Side-chain swaps in an antibody against Activator of HSP90 ATPase

The target is Activator of HSP90 ATPase from Pseudonocardiaceae: MDTITREITVNAARARVWDVITQAQHLGRWFGDAGAEIDLRPGGRLTLSFEGHGTSVARVERVEEPEVFSFRWARSRETEPAPGDETLVEFTLTETADGTLVRVRESGFASLTGDAAAYHRGNTEGWAVKTAELQRYLETVPA

The starting antibody Fv, with heavy and light chains each numbered sequentially: VH: QITLKESGPTLVKPTQTLTLTCTVSGFSVEYHFLHWIRQPPGKALEWLGVISQDGDTHYNAAFMSRLTITKDNSKNQVVLTMNNMDPVDTATYYCARTYPFGGELAYWGQGTLVTVSS VL: DIQMTQSPSSLSASVGDRVTITCKASQDIGDSLAWYQQKPGKAPKLLIYDATKRLTGVPDRFSGSGYGTDFTFTISSLQPEDIATYFCQQYSDGRYTFGQGTKLEIK

A model of the two together, with the target as the first chain:
């Protein structure tokens, strides 16, 4: 079990969804509920802070506006991503008749040195939660 | 300010059905997983089950024949129903929420003591 | 079912002492283990997750270690406010199980 894939369809233009998934002021609302910082470029640093649970550190990998945004994030908090302690998160945005299809894929669980199966299960729950939060954020926060 | 609060009867007679309600604020049950755990007086915590954001349920095998967890997104509530109560089911019942991207139970209600006796 | 065997069941120590509590899992759970503090009449409070990671705001005197089947929870210098029962809990298989607890008292 190396991957998680979750898809949602949102009633928002792809350009707006792109801004919401790549800008710190938005990421710090729907994703990192204690804040976010991002240097939006390949090799740039992304941090997502979670209330009570510290900060996840990531390295941005792909920035192909408005279609693909990806990063590698460390499983260990406060730690730079590294082999054995990282997974790849990839957002893909596809235009639809009524909005945007958002796909999030996380991969690389088979390469983790910790309890990969439990981490995969926890992140399956996490993506269910956070894609729902993303959809809610897009519906309730004006452009 | 995430809060969870259990409510329901404090006294139940043997063979009756227990219904407990967990009412939450600061987040929506529509988007989160909710767990039920109990603790008999002076004893260890026992996990009862979970309901996912999609409404799927998983139960502790020891209780699954008499246990049902449901939710009402419009009321922001999760409901535990446990049939055929026995005095050994006397316990404090908690609802709790996991941390997303983890499996640990990070947020707990205050608990409600349910006594099962004649 | 993965069983968690916690020891000791009770412990009495003086302020300033180092306190050690252990949990043993009946099978390999990797690092999928949490430690909770429960004060009388209160819900459990999460202190440590993923065996070693301290929640923000939890004092540095609390720590966890271990991997696989053998886990240790340590209070480096016991304080009066640490009187509580401490539980380990595994979440490796999606079927949560708890240790029976260690009641900690101050001598």
């Amino acid at each position: 079990m190396d991957t998680i894939t979750r898809e949602i369809t949102v009633n928002a233009a792809r350009a707006r969804v792109w801004d919401v998934i790549t800008q710190a002021q938005h990421l710090g609302r729907w994703f990192g509920d204690a804040g976010a910082e991002i240097d939006l470029r390949p090799g740039g640093r992304l941090t997502l802070s979670f209330e009570g649970h510290g900060t996840s550190v990531a390295r941005v990998e792909r920035v192909e506006e408005p279609e693909v945004f990806s990063f590698r994030w460390a499983r260990s908090r406060e730690t730079e991503p590294a082999p054995g302690d990282e997974t790849l998160v990839e957002f893909t945005l596809t235009e639809t008749a009524d909005g945007t299809l958002v796909r999030v894929r996380e991969s690389g669980f088979a390469s983790l040195t910790g309890d990969a199966a439990a981490y995969h299960r926890g992140n399956t729950e996490g993506w269910a939660v956070k894609t729902a939060e993303l959809q809610r954020y897009l519906e309730t926060v004006p452009a | 300010q995430i809060t969870l609060k259990e409510s329901g009867p404090t006294l139940v007679k043997p063979t009756q059905t227990l219904t407990l309600t967990c009412t939450v604020s600061g987040f929506s049950v529509e988007y989160h997983f909710l767990h039920w755990i109990r603790q008999p007086p002076g004893k260890a915590l026992e996990w009862l089950g979970v309901i996912s954001q999609d409404g799927d349920t998983h139960y502790n095998a020891a209780f699954m024949s008499r246990l049902t967890i449901t939710k009402d997104n419009s009321k922001n509530q999760v409901v535990l129903t446990m049939n055929n109560m026995d005095p050994v089911d006397t316990a404090t019942y908690y609802c709790a929420r996991t941390y997303p991207f983890g499996g640990e139970l990070a947020y707990w209600g205050q608990g409600t003591l349910v006594t099962v006796s004649s | 079912d993965i069983q968690m065997t916690q020891s000791p069941s009770s412990l009495s120590a003086s302020v300033g002492d180092r306190v050690t509590i252990t949990c043993k899992a009946s099978q390999d759970i990797g690092d999928s283990l949490a430690w909770y503090q429960q004060k009388p009449g209160k819900a459990p409070k999460l202190l440590i997750y993923d065996a070693t990671k301290r929640l923000t705001g939890v004092p540095d005197r609390f720590s966890g270690s271990g991997y696989g089947t053998d886990f240790t929870f340590t209070i480096s210098s016991l304080q009066p406010e640490d009187i509580a029962t401490y539980f380990c809990q595994q979440y490796s298989d999606g079927r949560y199980t708890f240790g029976q607890g260690t009641k900690l008292e101050i001598k």

All structures and binding outcomes here are computed predictions that only experiments could confirm.

Light R54N, in CDR-L2, ranks about the same as the starting design, which remains the parent, the best design so far. Neither arginine nor asparagine makes a lasting contact with the target here, which probably explains the tolerance. A hydrogen bond from light Tyr67 to the backbone of target Thr113 disappears at no evident cost.

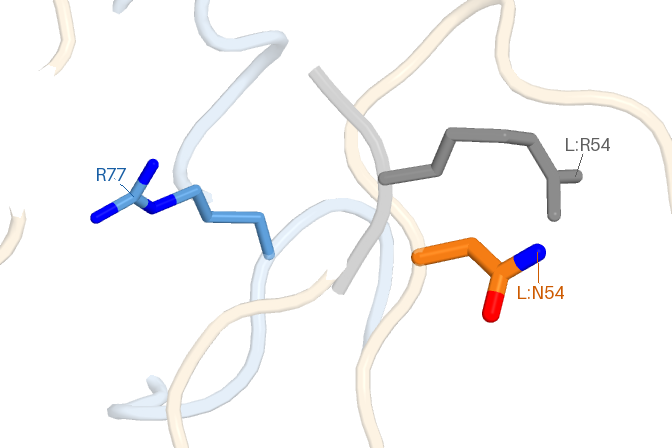
Light R54N is shown with the old side chain in gray, the new one in orange and target Arg77 in blue. Each close-up shows one of several predicted models, with close polar atoms joined by dashes; the discussion ignores those that don't recur across predictions.

Heavy Y31E, in CDR-H1, comes out level with the parent and is not kept. Tyrosine rests against target Ala132 and Arg136, while glutamate touches target Val129 and Ala132 and forms a salt bridge with Arg136. Elsewhere, light Ser32 and Tyr67 lose their hydrogen bonds to the target. The new charge pair may only repay what is given up.

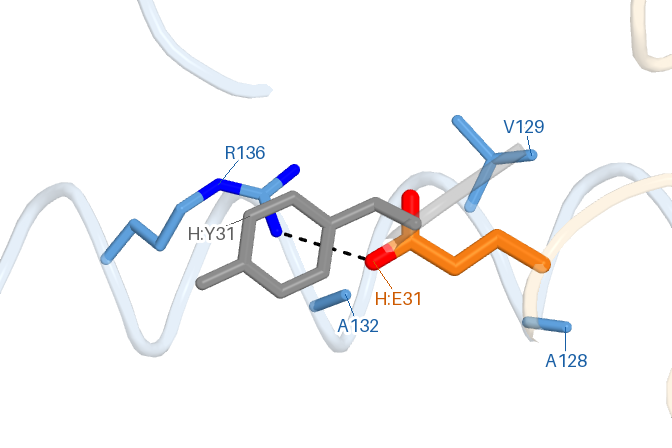
Heavy Y31E appears beside target Ala128, Val129, Ala132 and Arg136.

With heavy P100R, in CDR-H3, the variant ranks far worse. The parent's proline lies against target Val129, but the arginine variant cannot be placed reliably, so its contacts are unknown. Proline is compact and restricts the backbone, and a long, charged replacement could plausibly crowd the site or unsettle the loop.

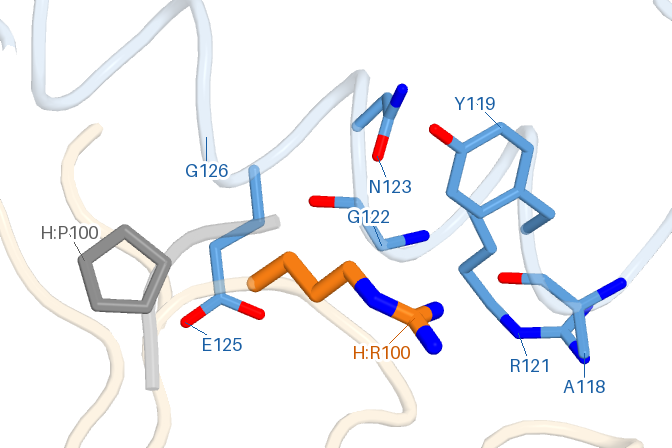
Heavy P100R is laid onto the parent's pose near target Arg121, Gly122, Asn123 and Glu125.

Pairing heavy F101M in CDR-H3 with light D31E in CDR-L1 puts the variant far behind in the prediction. Heavy Phe101 nestles among target Phe31, Trp73, Asn123, Gly126, Trp127 and Lys130, and its backbone hydrogen-bonds to that of target Gly122. Methionine loses that bond and the contacts with Phe31 and Lys130, and nearby heavy Thr98 and Pro100 lose contacts too. Light Glu31 preserves the aspartate's salt bridge to target Arg75 and adds contacts with target Gly114 and Asp115. Removing a ring from an aromatic pocket seems the likelier cause, although the swaps are not tested separately.

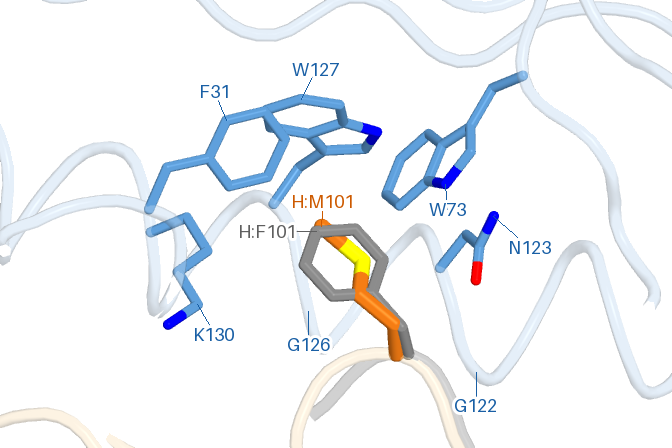
Heavy F101M is drawn among target residues including Phe31, Trp73, Trp127 and Lys130.

Heavy F101R, on its own, ranks far worse than the parent. No dependable binding arrangement emerges, so any explanation rests on the phenylalanine's surroundings. A pocket lined with aromatic rings probably offers too little to compensate for stripping water from arginine's charge.

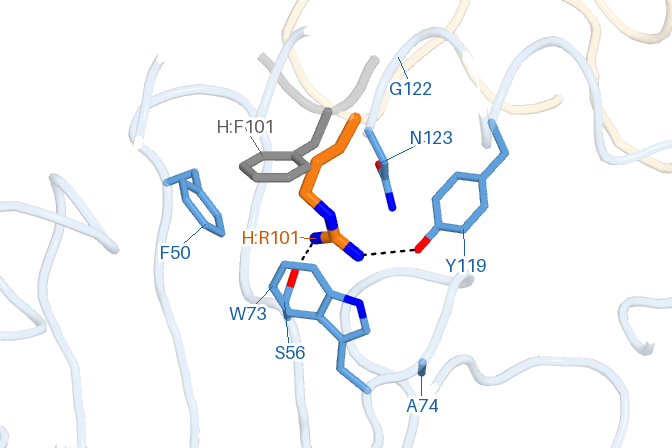
Heavy F101R is shown with target Phe50, Trp73, Tyr119 and Asn123.

One position along CDR-H3, heavy G102Y leaves the ranking essentially unchanged. Glycine only grazes target Gly122 and Glu125, whereas tyrosine lies against target His53 and Arg77 and hydrogen-bonds to target Ser56. Light Asp31 also gains a hydrogen bond to target Tyr119. The contacts do not explain why these additions bring no advantage, and the parent keeps its glycine.

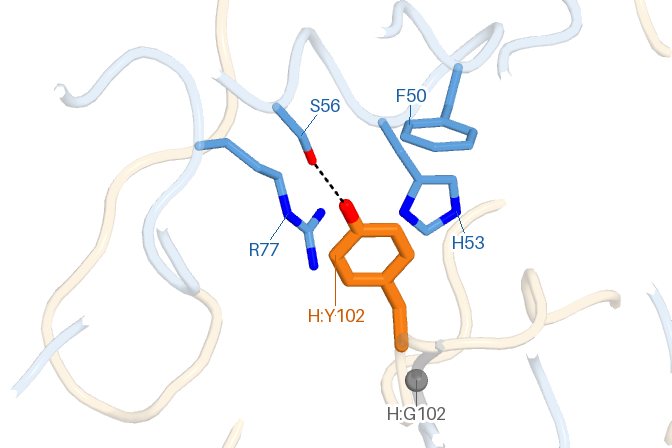
Heavy G102Y appears with target Phe50, His53, Ser56 and Arg77.

Light S32N, in CDR-L1, ranks better and becomes the parent. Serine hydrogen-bonds to target Asp115, while asparagine merely brushes target Asp115 and Ala118, so the local contacts do not account for the gain. Elsewhere, the backbone of light Asp93 gains a hydrogen bond to target Arg121, and light Tyr67 loses its bond to target Thr113. The benefit may come indirectly, from a small shift in the light chain's loops.

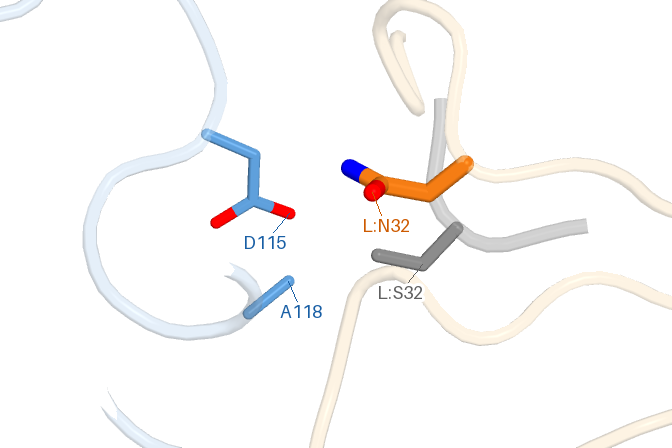
Light S32N is drawn beside target Asp115 and Ala118.

Heavy H32Y and F33I, made together in CDR-H1, come out behind the new parent. In that parent, heavy His32 touches target Val129 and hydrogen-bonds to target Glu125, while heavy Phe33 leans on Glu125 and bonds to it through the backbone. The replacements keep the packing but lose both hydrogen bonds. Heavy Thr98 also loses its bond to Glu125, and heavy Phe101 its backbone bond to target Gly122. Disruption of this network is a reasonable explanation, but neither swap can be blamed alone.

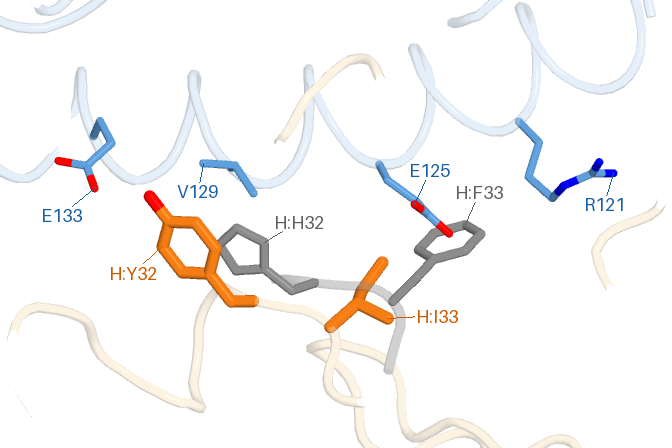
Heavy H32Y and F33I are shown with target Arg121, Glu125, Val129 and Glu133.

Combining heavy H32Y with F33R ranks far worse than the parent. Heavy Arg33 forms a salt bridge with target Glu125, and heavy Glu104 gains one with target Arg77. Yet the original hydrogen bonds from heavy positions 32 and 33 are gone, as are the backbone bonds from heavy Phe101 to target Gly122 and light Asp93 to target Arg121. Alongside Tyr32, arginine thus appears less suitable than isoleucine, perhaps because accommodating it disturbs the fit more than its charge helps.

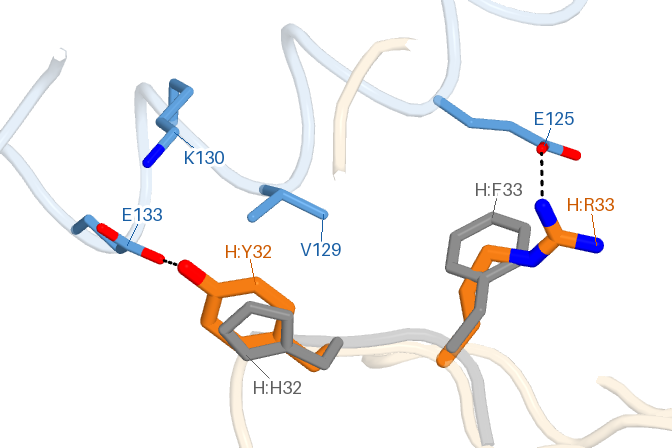
Heavy H32Y and F33R appear near target Glu125, Val129, Lys130 and Glu133, with the parent laid onto the variant's pose.

The CDR-H3 swap heavy T98Y falls far behind in the prediction. Threonine's hydroxyl hydrogen-bonds to target Glu125, whereas tyrosine simply presses against target Gly122 and Glu125. Despite new polar contacts elsewhere, heavy Phe101 loses its bond to Gly122, light Tyr49 its packing with target His53, and light Ser92 its bond to target Asp115. The ring is probably too bulky for this spot.

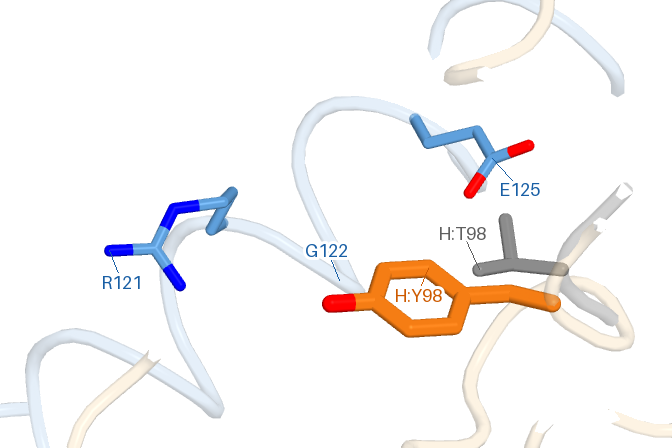
Heavy T98Y is drawn with target Arg121, Gly122 and Glu125.

Light G94V, in CDR-L3, comes out ahead and is carried forward with light S32N. Glycine scarcely reaches target Arg121, but valine packs against it, and heavy Phe33 now does too. Arginine has a hydrocarbon stretch below its charged tip, so a small nonpolar neighbour may help by covering that surface.

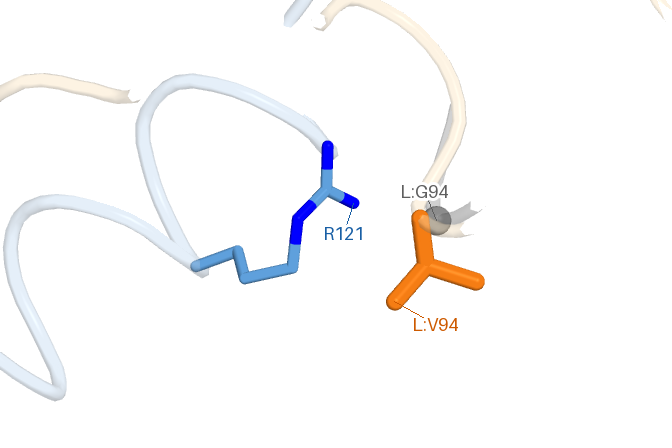
Light G94V is shown next to target Arg121.

On this parent, heavy F101K ranks far worse. Of the phenylalanine's pocket contacts, lysine retains only target Trp73, and the backbone bond to target Gly122 is lost. Farther away, light Asp31 loses its salt bridge to target Arg75, and light Thr56 its hydrogen bonding to target Gly52. Together with the methionine and arginine variants, this suggests that a flexible chain, charged or not, is a poor substitute for the ring.

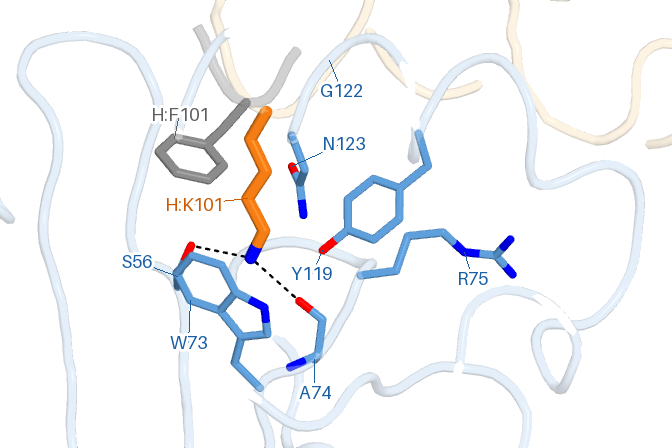
Heavy F101K appears among target Trp73, Arg75, Tyr119, Gly122 and Asn123.

Light G30Y, in CDR-L1, makes no appreciable difference to the ranking and is set aside. Glycine has no consistent partner on the target, while tyrosine lies against target Gly114 and Asp115. Light Asn32 gains packing with Asp115 as well, but light Asp93 loses its backbone bond to target Arg121, so gains and losses may cancel.

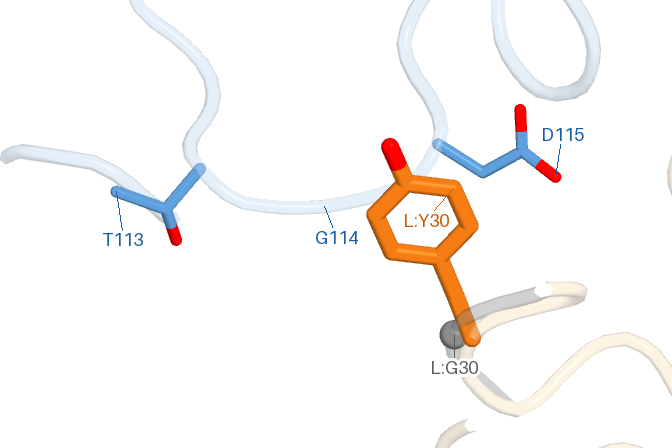
Light G30Y is drawn beside target Thr113, Gly114 and Asp115.

Heavy S52Y in CDR-H2 and heavy E104D in CDR-H3 together rank better, and both are kept. Serine makes no regular contact, whereas tyrosine joins the packing around target Arg121. Aspartate maintains the glutamate's hydrogen bond to target His53 with a shorter side chain. Heavy Tyr99 gains contact with target Phe50 and light Leu55 with target Gly52, though heavy His32 loses its bond to target Glu125. Fuller cover of Arg121, a closer fit near His53, or both could be responsible.

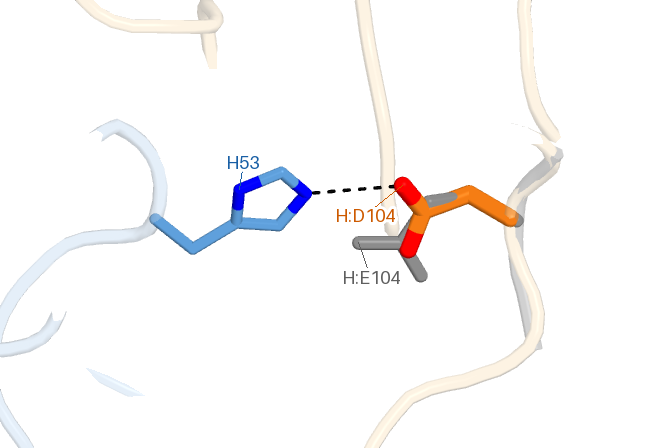
Heavy E104D is shown with target His53.

The best design overall carries light S32N and G94V with heavy S52Y and E104D, and ranks far better than the start in the prediction: VH: QITLKESGPTLVKPTQTLTLTCTVSGFSVEYHFLHWIRQPPGKALEWLGVIYQDGDTHYNAAFMSRLTITKDNSKNQVVLTMNNMDPVDTATYYCARTYPFGGDLAYWGQGTLVTVSS VL: DIQMTQSPSSLSASVGDRVTITCKASQDIGDNLAWYQQKPGKAPKLLIYDATKRLTGVPDRFSGSGYGTDFTFTISSLQPEDIATYFCQQYSDVRYTFGQGTKLEIK

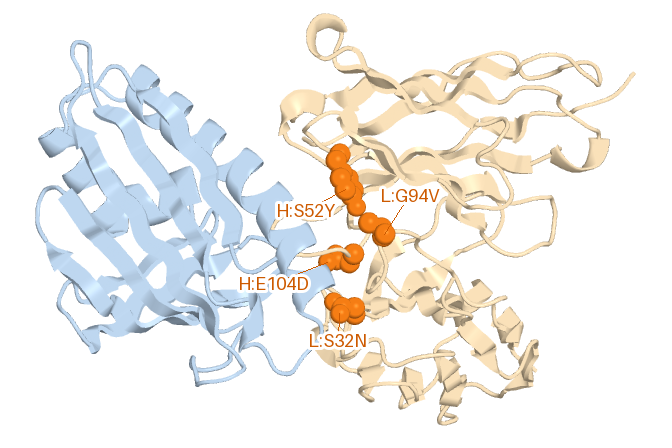
The whole complex shows the target in pale blue and the binder in pale orange, with side chains that differ from the start as orange spheres.

The predictions favor a binder anchored by heavy Phe101, with its ring among target Phe31, Trp73 and Trp127 and its backbone bonded to target Gly122. Nearby they favor compact residues: heavy Pro100 against target Val129, and heavy Thr98 hydrogen-bonded to target Glu125. Heavy His32 and Phe33 suit the same target helix better than either replacement pair. Around target Arg121, the preference is for nonpolar or aromatic packing, supplied by light Val94, heavy Phe33 and heavy Tyr52, though the tyrosine's own contribution is untested.

Polar contacts complete the best design's confidently modelled interface. Light Asp31 pairs with target Arg75, and both light Ser92 and, in this model, light Asn32 hydrogen-bond to target Asp115. An acidic residue at heavy 104 and the ring of light Tyr49 engage target His53, while light Thr56 bonds to the backbone of target Gly52.

The predictions argue against flexible or positively charged replacements at heavy 101, arginine at heavy 100, a bulky ring at heavy 98, and swaps that broadly disturb the hydrogen bonds around target Glu125 and Gly122. Extra contacts from heavy 31, heavy 102 or light 30 bring no clear gain in predicted binding, so a new contact is best judged together with whatever changes around it.